# Fitting a minibinder to the helices and loops of Rpo4

A helical tyrosine, offering both an aromatic face and a hydroxyl, is the landmark of this site on DNA-directed RNA polymerase subunit Rpo4 from Thermoprotei.

Target sequence: MVRKVKDYIDVSNPEALRLLEDIVTKYGLESQVINITLDYLRRYSKVKPEDAEALIKELTSKYGLARITAIQVVNIMPSTPEELQAIISVEKRPFKEEDLKEIVDLLNSHRAKLG

Starting minibinder, 72 residues: GNSEDDPNIDILFRQPGSPFSDMSDEELKKFASNLRDIFRKQLDPDEFDVSVELIKREGEPPALFIGFVKKN

Here is the predicted structure of the unmutated complex.
Amino acid sequence: MVRKVKDYIDVSNPEALRLLEDIVTKYGLESQVINITLDYLRRYSKVKPEDAEALIKELTSKYGLARITAIQVVNIMPSTPEELQAIISVEKRPFKEEDLKEIVDLLNSHRAKLG
Amino acid sequence: GNSEDDPNIDILFRQPGSPFSDMSDEELKKFASNLRDIFRKQLDPDEFDVSVELIKREGEPPALFIGFVKKN
Repeated sequence: MVRKVKDYIDVSNPEALRLLEDIVTKYGLESQVINITLDYLRRYSKVKPEDAEALIKELTSKYGLARITAIQVVNIMPSTPEELQAIISVEKRPFKEEDLKEIVDLLNSHRAKLG
Repeated sequence: GNSEDDPNIDILFRQPGSPFSDMSDEELKKFASNLRDIFRKQLDPDEFDVSVELIKREGEPPALFIGFVKKN
């Protein structure tokens, strides 16, 4: 019996890149559509996969973001509280201004590590 | 857990400069279908069950789901 894909975990762009590159390399997959997808993931992976997971864990545990929202924050890496607010507005609840500033500072500290 | 090795790739529809930022929903569905066909053509169908779908959830940007499930 073939199981349907019903229990999956959303991943960030850095982790998706790692997973997709592994499959593409292991099985020698080639196509322009695959390359467009990989190019997108490479351009929009702004942190290493392990750093992305650490950020997601902090955003969810300390700031109470849903996992999918935290993933979008890490994928985009907003540089201002206003950009961050636009992403997290999907939570439909207020966030403290100091938390927004703390989150942006956290993201910026990881961005500076990459240079 | 019920699923292993099932990546979900969040491709943000409106991110500036991305190849997806200017695509309509119909174009994104066609892109997803093309990608699915390519994976299914190049991977052994007896070894893999491949899904590629455009995911739209209320209050969230569109995402492209890609799932690779090994068959035993």

That tyrosine is target Y40, and binder P19 and F20 lie against it. The binder's first helix rests on target L29, V33 and I34, while binder R57 reaches Y8 and D10 in the target's N-terminal loop. The structures are predictions, and every effect comes from a computed assessment of their interfaces; nothing is measured. Each mutant is built on, and compared with, the best design so far, the incumbent.

## N8→V and F39→L

With N8→V and F39→L, the modelled interface deteriorates. Binder N8, on the first strand, only grazes target Y8, whereas F39, on the helix, sits against target L20, L29 and I34. Leucine may be too small for that hydrophobic patch, but the mutant cannot be placed reliably and the two effects cannot be separated.

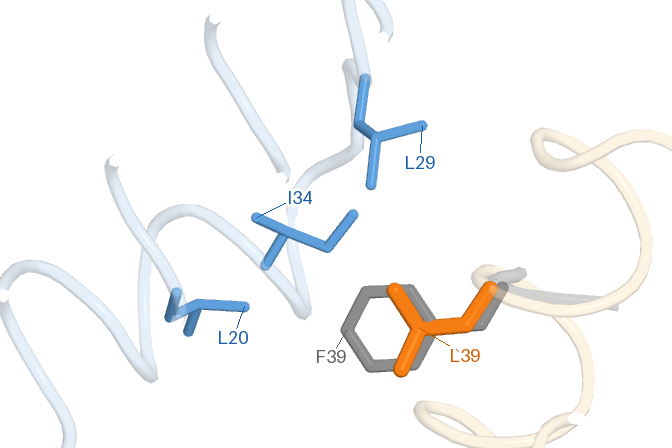
F39→L beside target L20, L29 and I34, with the old side chain gray, the new one orange and target residues blue. In every panel, a dashed line is a polar contact in that particular model; only those that persist from model to model count as bonds in the text.

## L35→D and L43→T

The mutant carrying L35→D and L43→T underperforms the starting design in silico. Helical L35 covers target V33 and I34, and L43, in the following loop, touches target Y27 and L29. No dependable binding geometry emerges. Putting a carboxylate and a small polar residue against these greasy surfaces is plausibly costly.

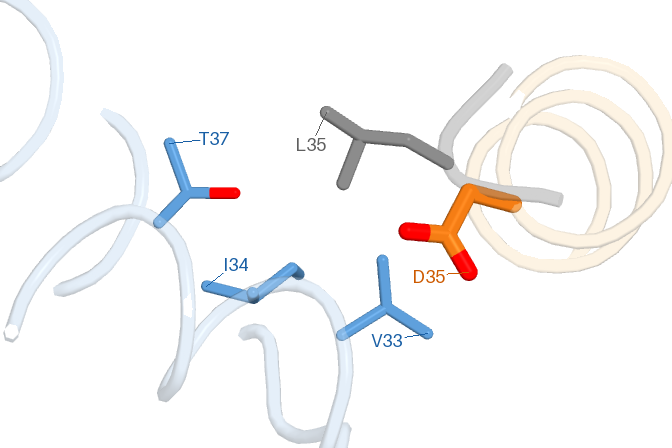
L35→D, laid onto the earlier design's pose, with target V33, I34 and T37.

## L35→M and I38→M

Combining L35→M with I38→M is expected to give a weaker binder. Both original helix residues contact target V33 and I34, and I38 also reaches target S31. Methionine is still hydrophobic, so the patch may prefer branched, less flexible side chains, although the mutant's placement is too uncertain to check this.

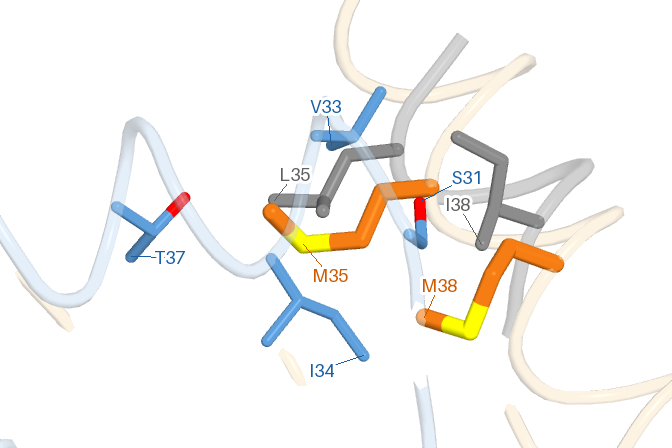
L35→M and I38→M with target S31, V33, I34 and T37.

## E60→Y

E60→Y greatly improves the modelled interface and gives us a new incumbent. The glutamate, in a binder loop, hardly reaches target I68. Tyrosine lies against target I68, T69 and V90 and hydrogen-bonds to T69, so a ring with a polar tip seems to suit this mostly nonpolar patch. Elsewhere, binder I11 gains target L41, and binder D10 meets target D10 despite their like charges.

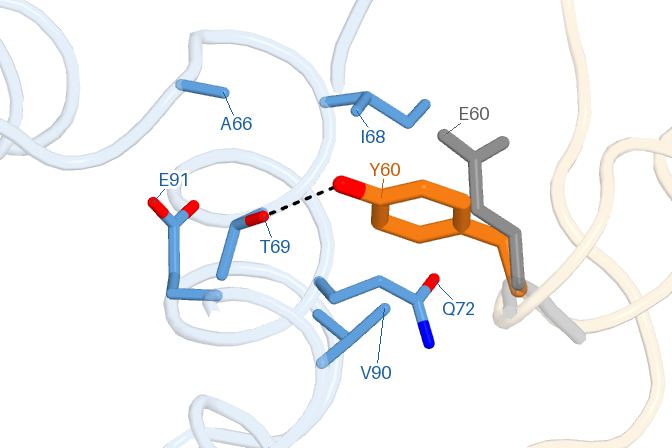
E60→Y among target residues including I68, T69 and V90.

## Q42→D

Q42→D underperforms the new incumbent in silico. At the end of the binder helix, glutamine touches target L29 and hydrogen-bonds to the backbone of target E30. Aspartate keeps the L29 contact but loses the bond, presumably because it is shorter and has no side-chain donor.

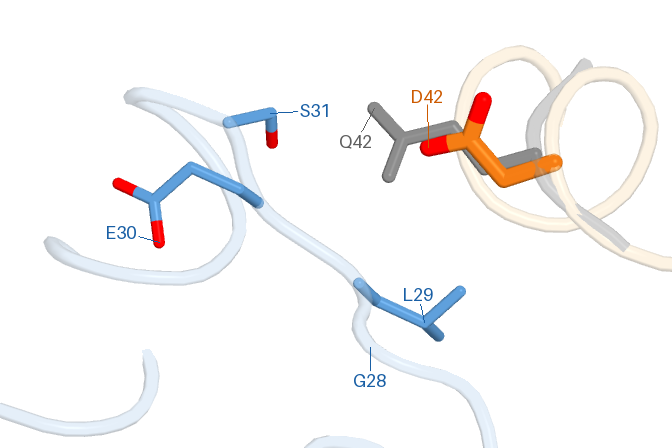
Q42→D beside target G28, L29, E30 and S31.

## S18→E and L35→Y

The modelled interface deteriorates sharply with S18→E and L35→Y. In the incumbent, loop residue S18 nestles against target Y40 and Y44, its backbone bonded to Y44, while L35 covers target V33 and I34. Both replacements are larger and could crowd these contacts, but there is no trustworthy model of the mutant complex to show it.

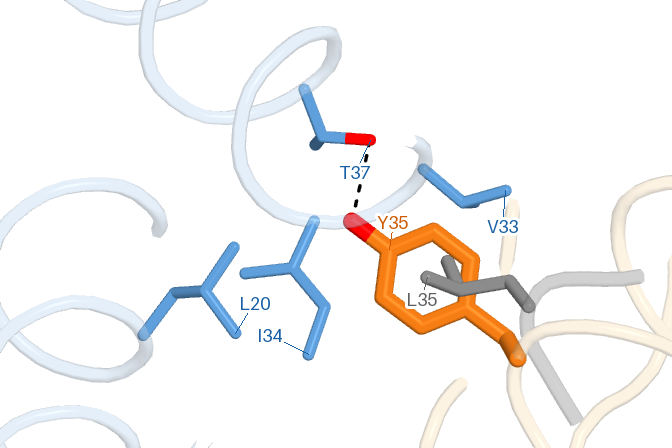
L35→Y with target L20, V33, I34 and T37.

## F13→L

F13→L performs about the same in silico and is not kept. Either side chain at this loop position merely brushes target Y40, which suggests that the ring contributes little. A new contact between binder D10 and target Y8 brings no evident benefit.

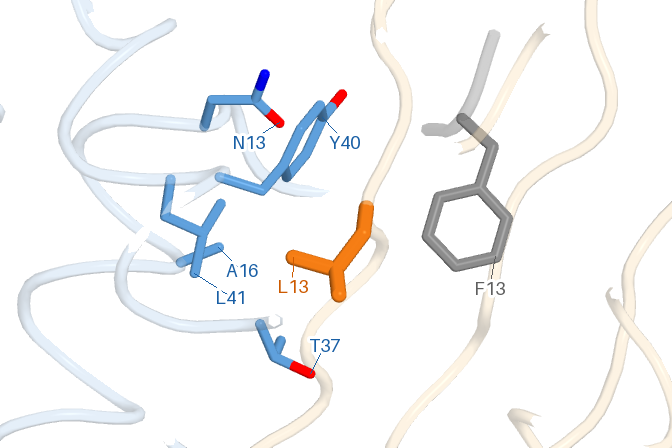
F13→L, with the old binder laid onto the new pose, near target T37, Y40 and L41.

## R14→D

The R14→D mutant is expected to be a stronger binder and becomes the incumbent. Arginine in this loop makes only glancing contact with target Y40. Aspartate settles against target Q72 and N75 and hydrogen-bonds to N75, while its backbone bonds to Y40. A short acceptor appears well matched to these amides. Binder I55 also gains target Y8, although binder N8 loses it and Y60 loses its packing against target T69.

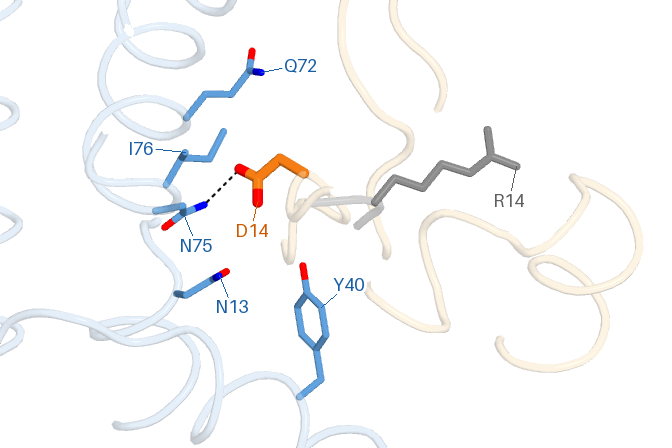
R14→D with target Y40, Q72 and N75.

## L12→P and F13→L

Together, L12→P and F13→L underperform in silico. Binder L12, on the first strand, contacts target I68 and I71; proline trades these for target I9 but keeps the backbone bond to target Y40. Binder D14, F20 and I55 also lose some packing. Position 13 still touches Y40, and F13→L was neutral on the previous incumbent, so proline is the likelier cause.

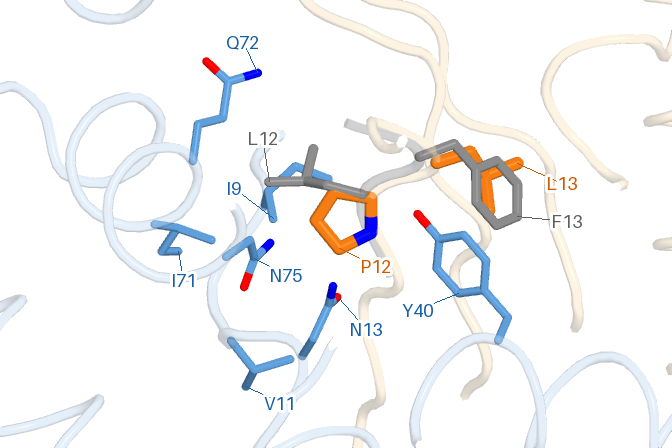
L12→P and F13→L with target I9, Y40, I71 and N75.

## F39→Y

F39→Y is expected to make a much weaker binder. The helix phenylalanine reaches target L20, L29 and I34, whereas tyrosine retains L29 and I34 but loses L20. The only chemical difference is a hydroxyl, so I infer that this hydrophobic pocket has no room or no partner for it.

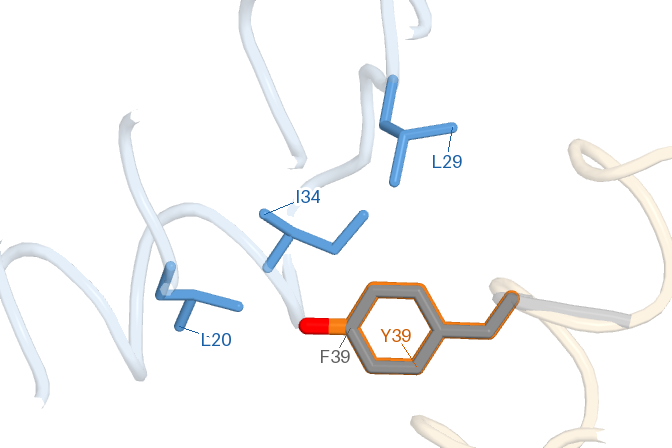
F39→Y with target L20, L29 and I34.

## L12→P and I55→V

Pairing L12→P with I55→V makes the modelled interface deteriorate badly. Proline again keeps the bond to target Y40 and gives up target I68 and I71. On the second strand, the shorter valine no longer holds target Y8. Restored packing by binder N8 and Y60 does not compensate. Both proline mutants fare poorly, though valine may add to the cost here.

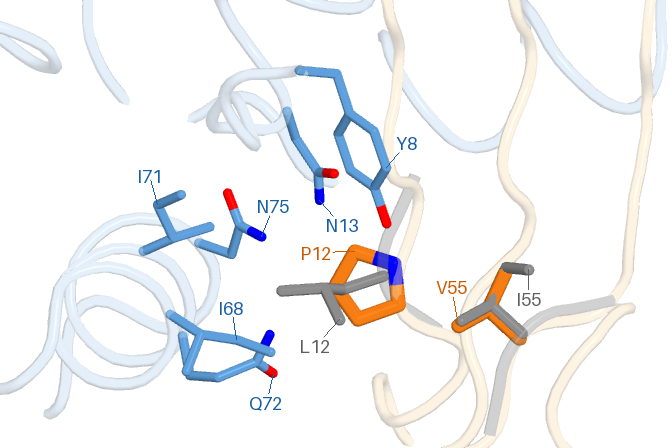
L12→P and I55→V with target Y8, I68 and I71.

## P7→I and K70→R

The mutant with P7→I and K70→R outperforms the incumbent in silico, and both mutations are carried forward. On the first strand, isoleucine keeps proline's contact with target I23 and adds target L19. On the third, arginine hydrogen-bonds to target Y27, which lysine scarcely touched, although it approaches the positive target K26. Either gain could be responsible. Meanwhile, binder L12 shifts from target I68 and I71 to Q72.

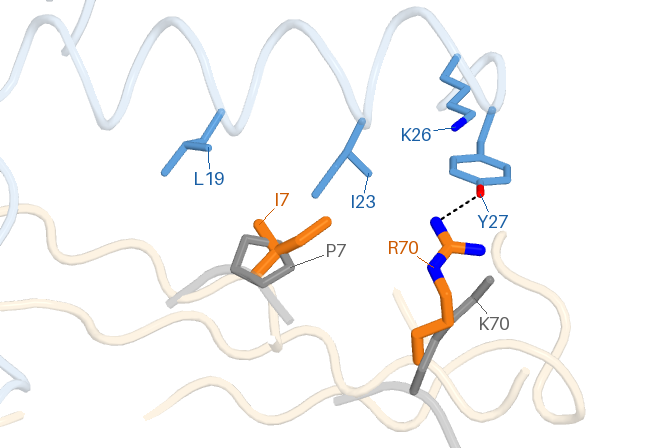
P7→I and K70→R with target L19, I23, K26 and Y27.

## F65→R

With F65→R, the design is expected to be a weaker binder. Phenylalanine on the third strand touches target R3 and Y8; arginine keeps only Y8, perhaps because it is a poor neighbour for another arginine. Binder I7 also loses target L19, and L12 moves back from target Q72 to I68 and I71.

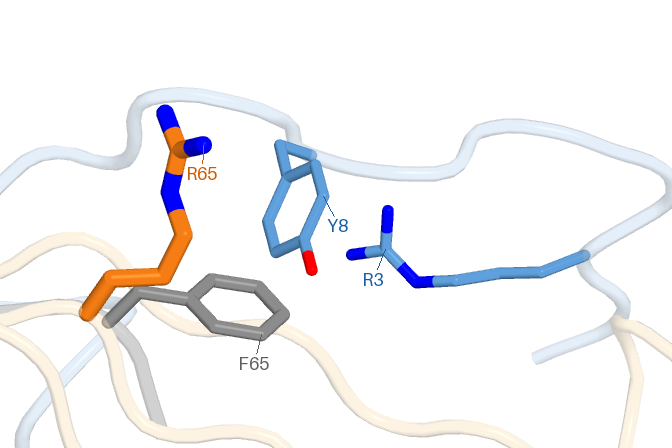
F65→R beside target R3 and Y8.

## F65→R and F68→I

When F65→R comes with F68→I, the modelled interface improves, and both enter the incumbent. R65 again keeps only target Y8, and binder position 68, on the same strand, touches target I23 before and after. Since F65→R alone was unfavorable, F68→I makes the difference in this background, though its own contacts do not explain why.

The smaller side chain may let the sheet settle differently. Binder D5 gains a salt bridge to target K26, binder N8 pairs its backbone with target I9, and binder I9 exchanges target L20 for V11. Binder I11 and L12 lose contact with target Y40 and Q72, respectively.

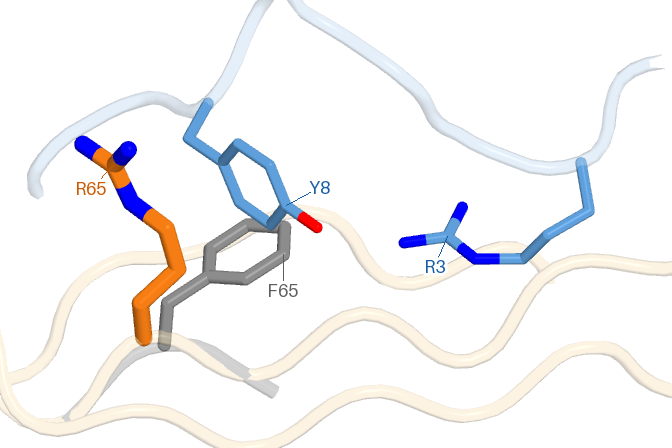
F65→R in the double mutant, with target R3 and Y8.

## D10→E and R57→G

D10→E with R57→G underperforms in silico. Glutamate preserves the first strand's backbone bonds to target I9 and V11 and adds contact with target Y8, but remains near the negative target D10. Glycine removes the binder loop's salt bridge to that aspartate. This loss is the more obvious explanation, although neither mutation is tested alone.

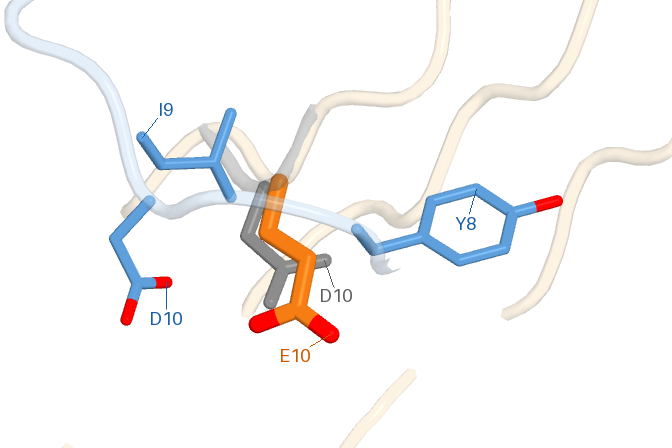
Binder D10→E alongside target Y8, I9 and D10.

## F31→H

F31→H leaves the modelled interface about as good as before, so the incumbent stays. Histidine keeps this helix position's contacts with target V33 and I36 and adds a hydrogen bond to target T37. The bond may just offset the cost of burying a more polar ring.

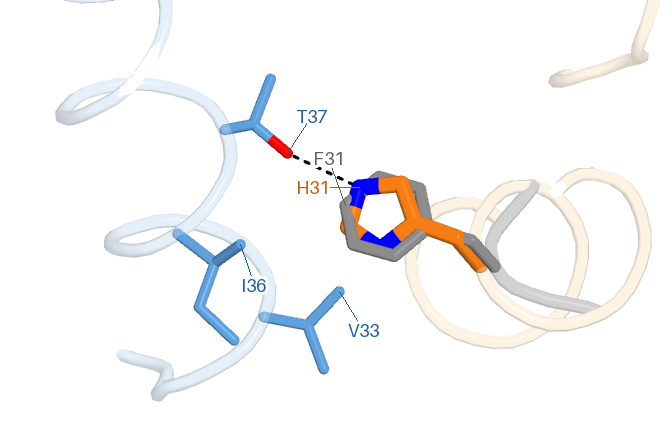
F31→H with target V33, I36 and T37.

## N8→V and I38→L

Predicted binding is essentially unchanged by N8→V and I38→L, and neither is retained. Valine keeps the contact with target Y8 and the backbone bond to target I9, and adds target K6. On the helix, leucine holds target S31 and V33 but loses I34. Both may be tolerated, or their effects may cancel.

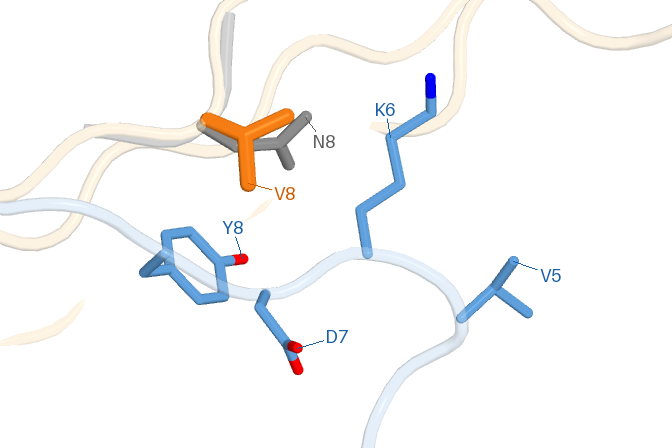
N8→V beside target V5, K6, D7 and Y8.

## The design with P7→I, R14→D, E60→Y, F65→R, F68→I and K70→R

The best design of the series carries these six mutations. It far outperforms the starting design in silico, and its interface is predicted with confidence.

Final sequence: GNSEDDINIDILFDQPGSPFSDMSDEELKKFASNLRDIFRKQLDPDEFDVSVELIKREGYPPALRIGIVRKN

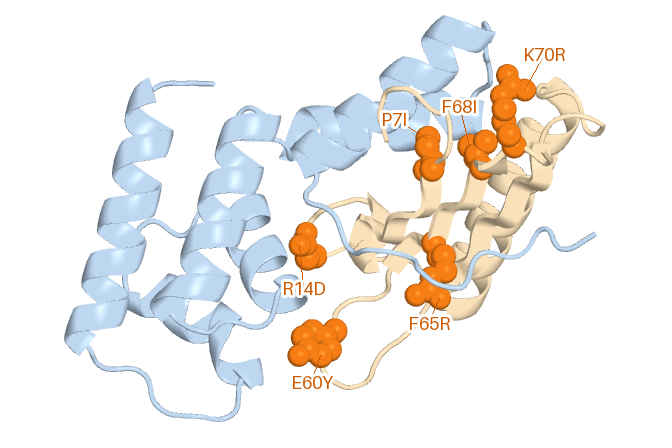
The final complex, with the target pale blue, the binder pale orange and side chains that differ from the start as orange spheres.

## What Rpo4 wants from a binder

The predictions favor a hydrophobic helix face against target L29, V33 and I34. The clearest preferences are phenylalanine at binder position 39 and glutamine at 42, which reaches the backbone of target E30. Leucine looks safest at 35, although it was only replaced alongside other mutations, while position 31 accepts histidine.

Along the target's N-terminal loop, the favored design pairs its first strand with the backbone of target I9 and V11, and sets binder R57 against target D10. Binder loops do best with tyrosine at 60, against target I68 and V90, and aspartate at 14, bonded to target N75. Near target I23 and Y27, the models favor isoleucine at binder position 7 together with arginine at 70, and isoleucine at 68 when binder R65 is present.

The predictions argue against a hydroxyl on binder ring 39, a short acid at 42, and arginine at 65 without isoleucine at 68. Less directly, since the evidence comes from paired mutations, they also disfavor proline at 12, charge or extra bulk at 35, and loss of the positive charge at 57.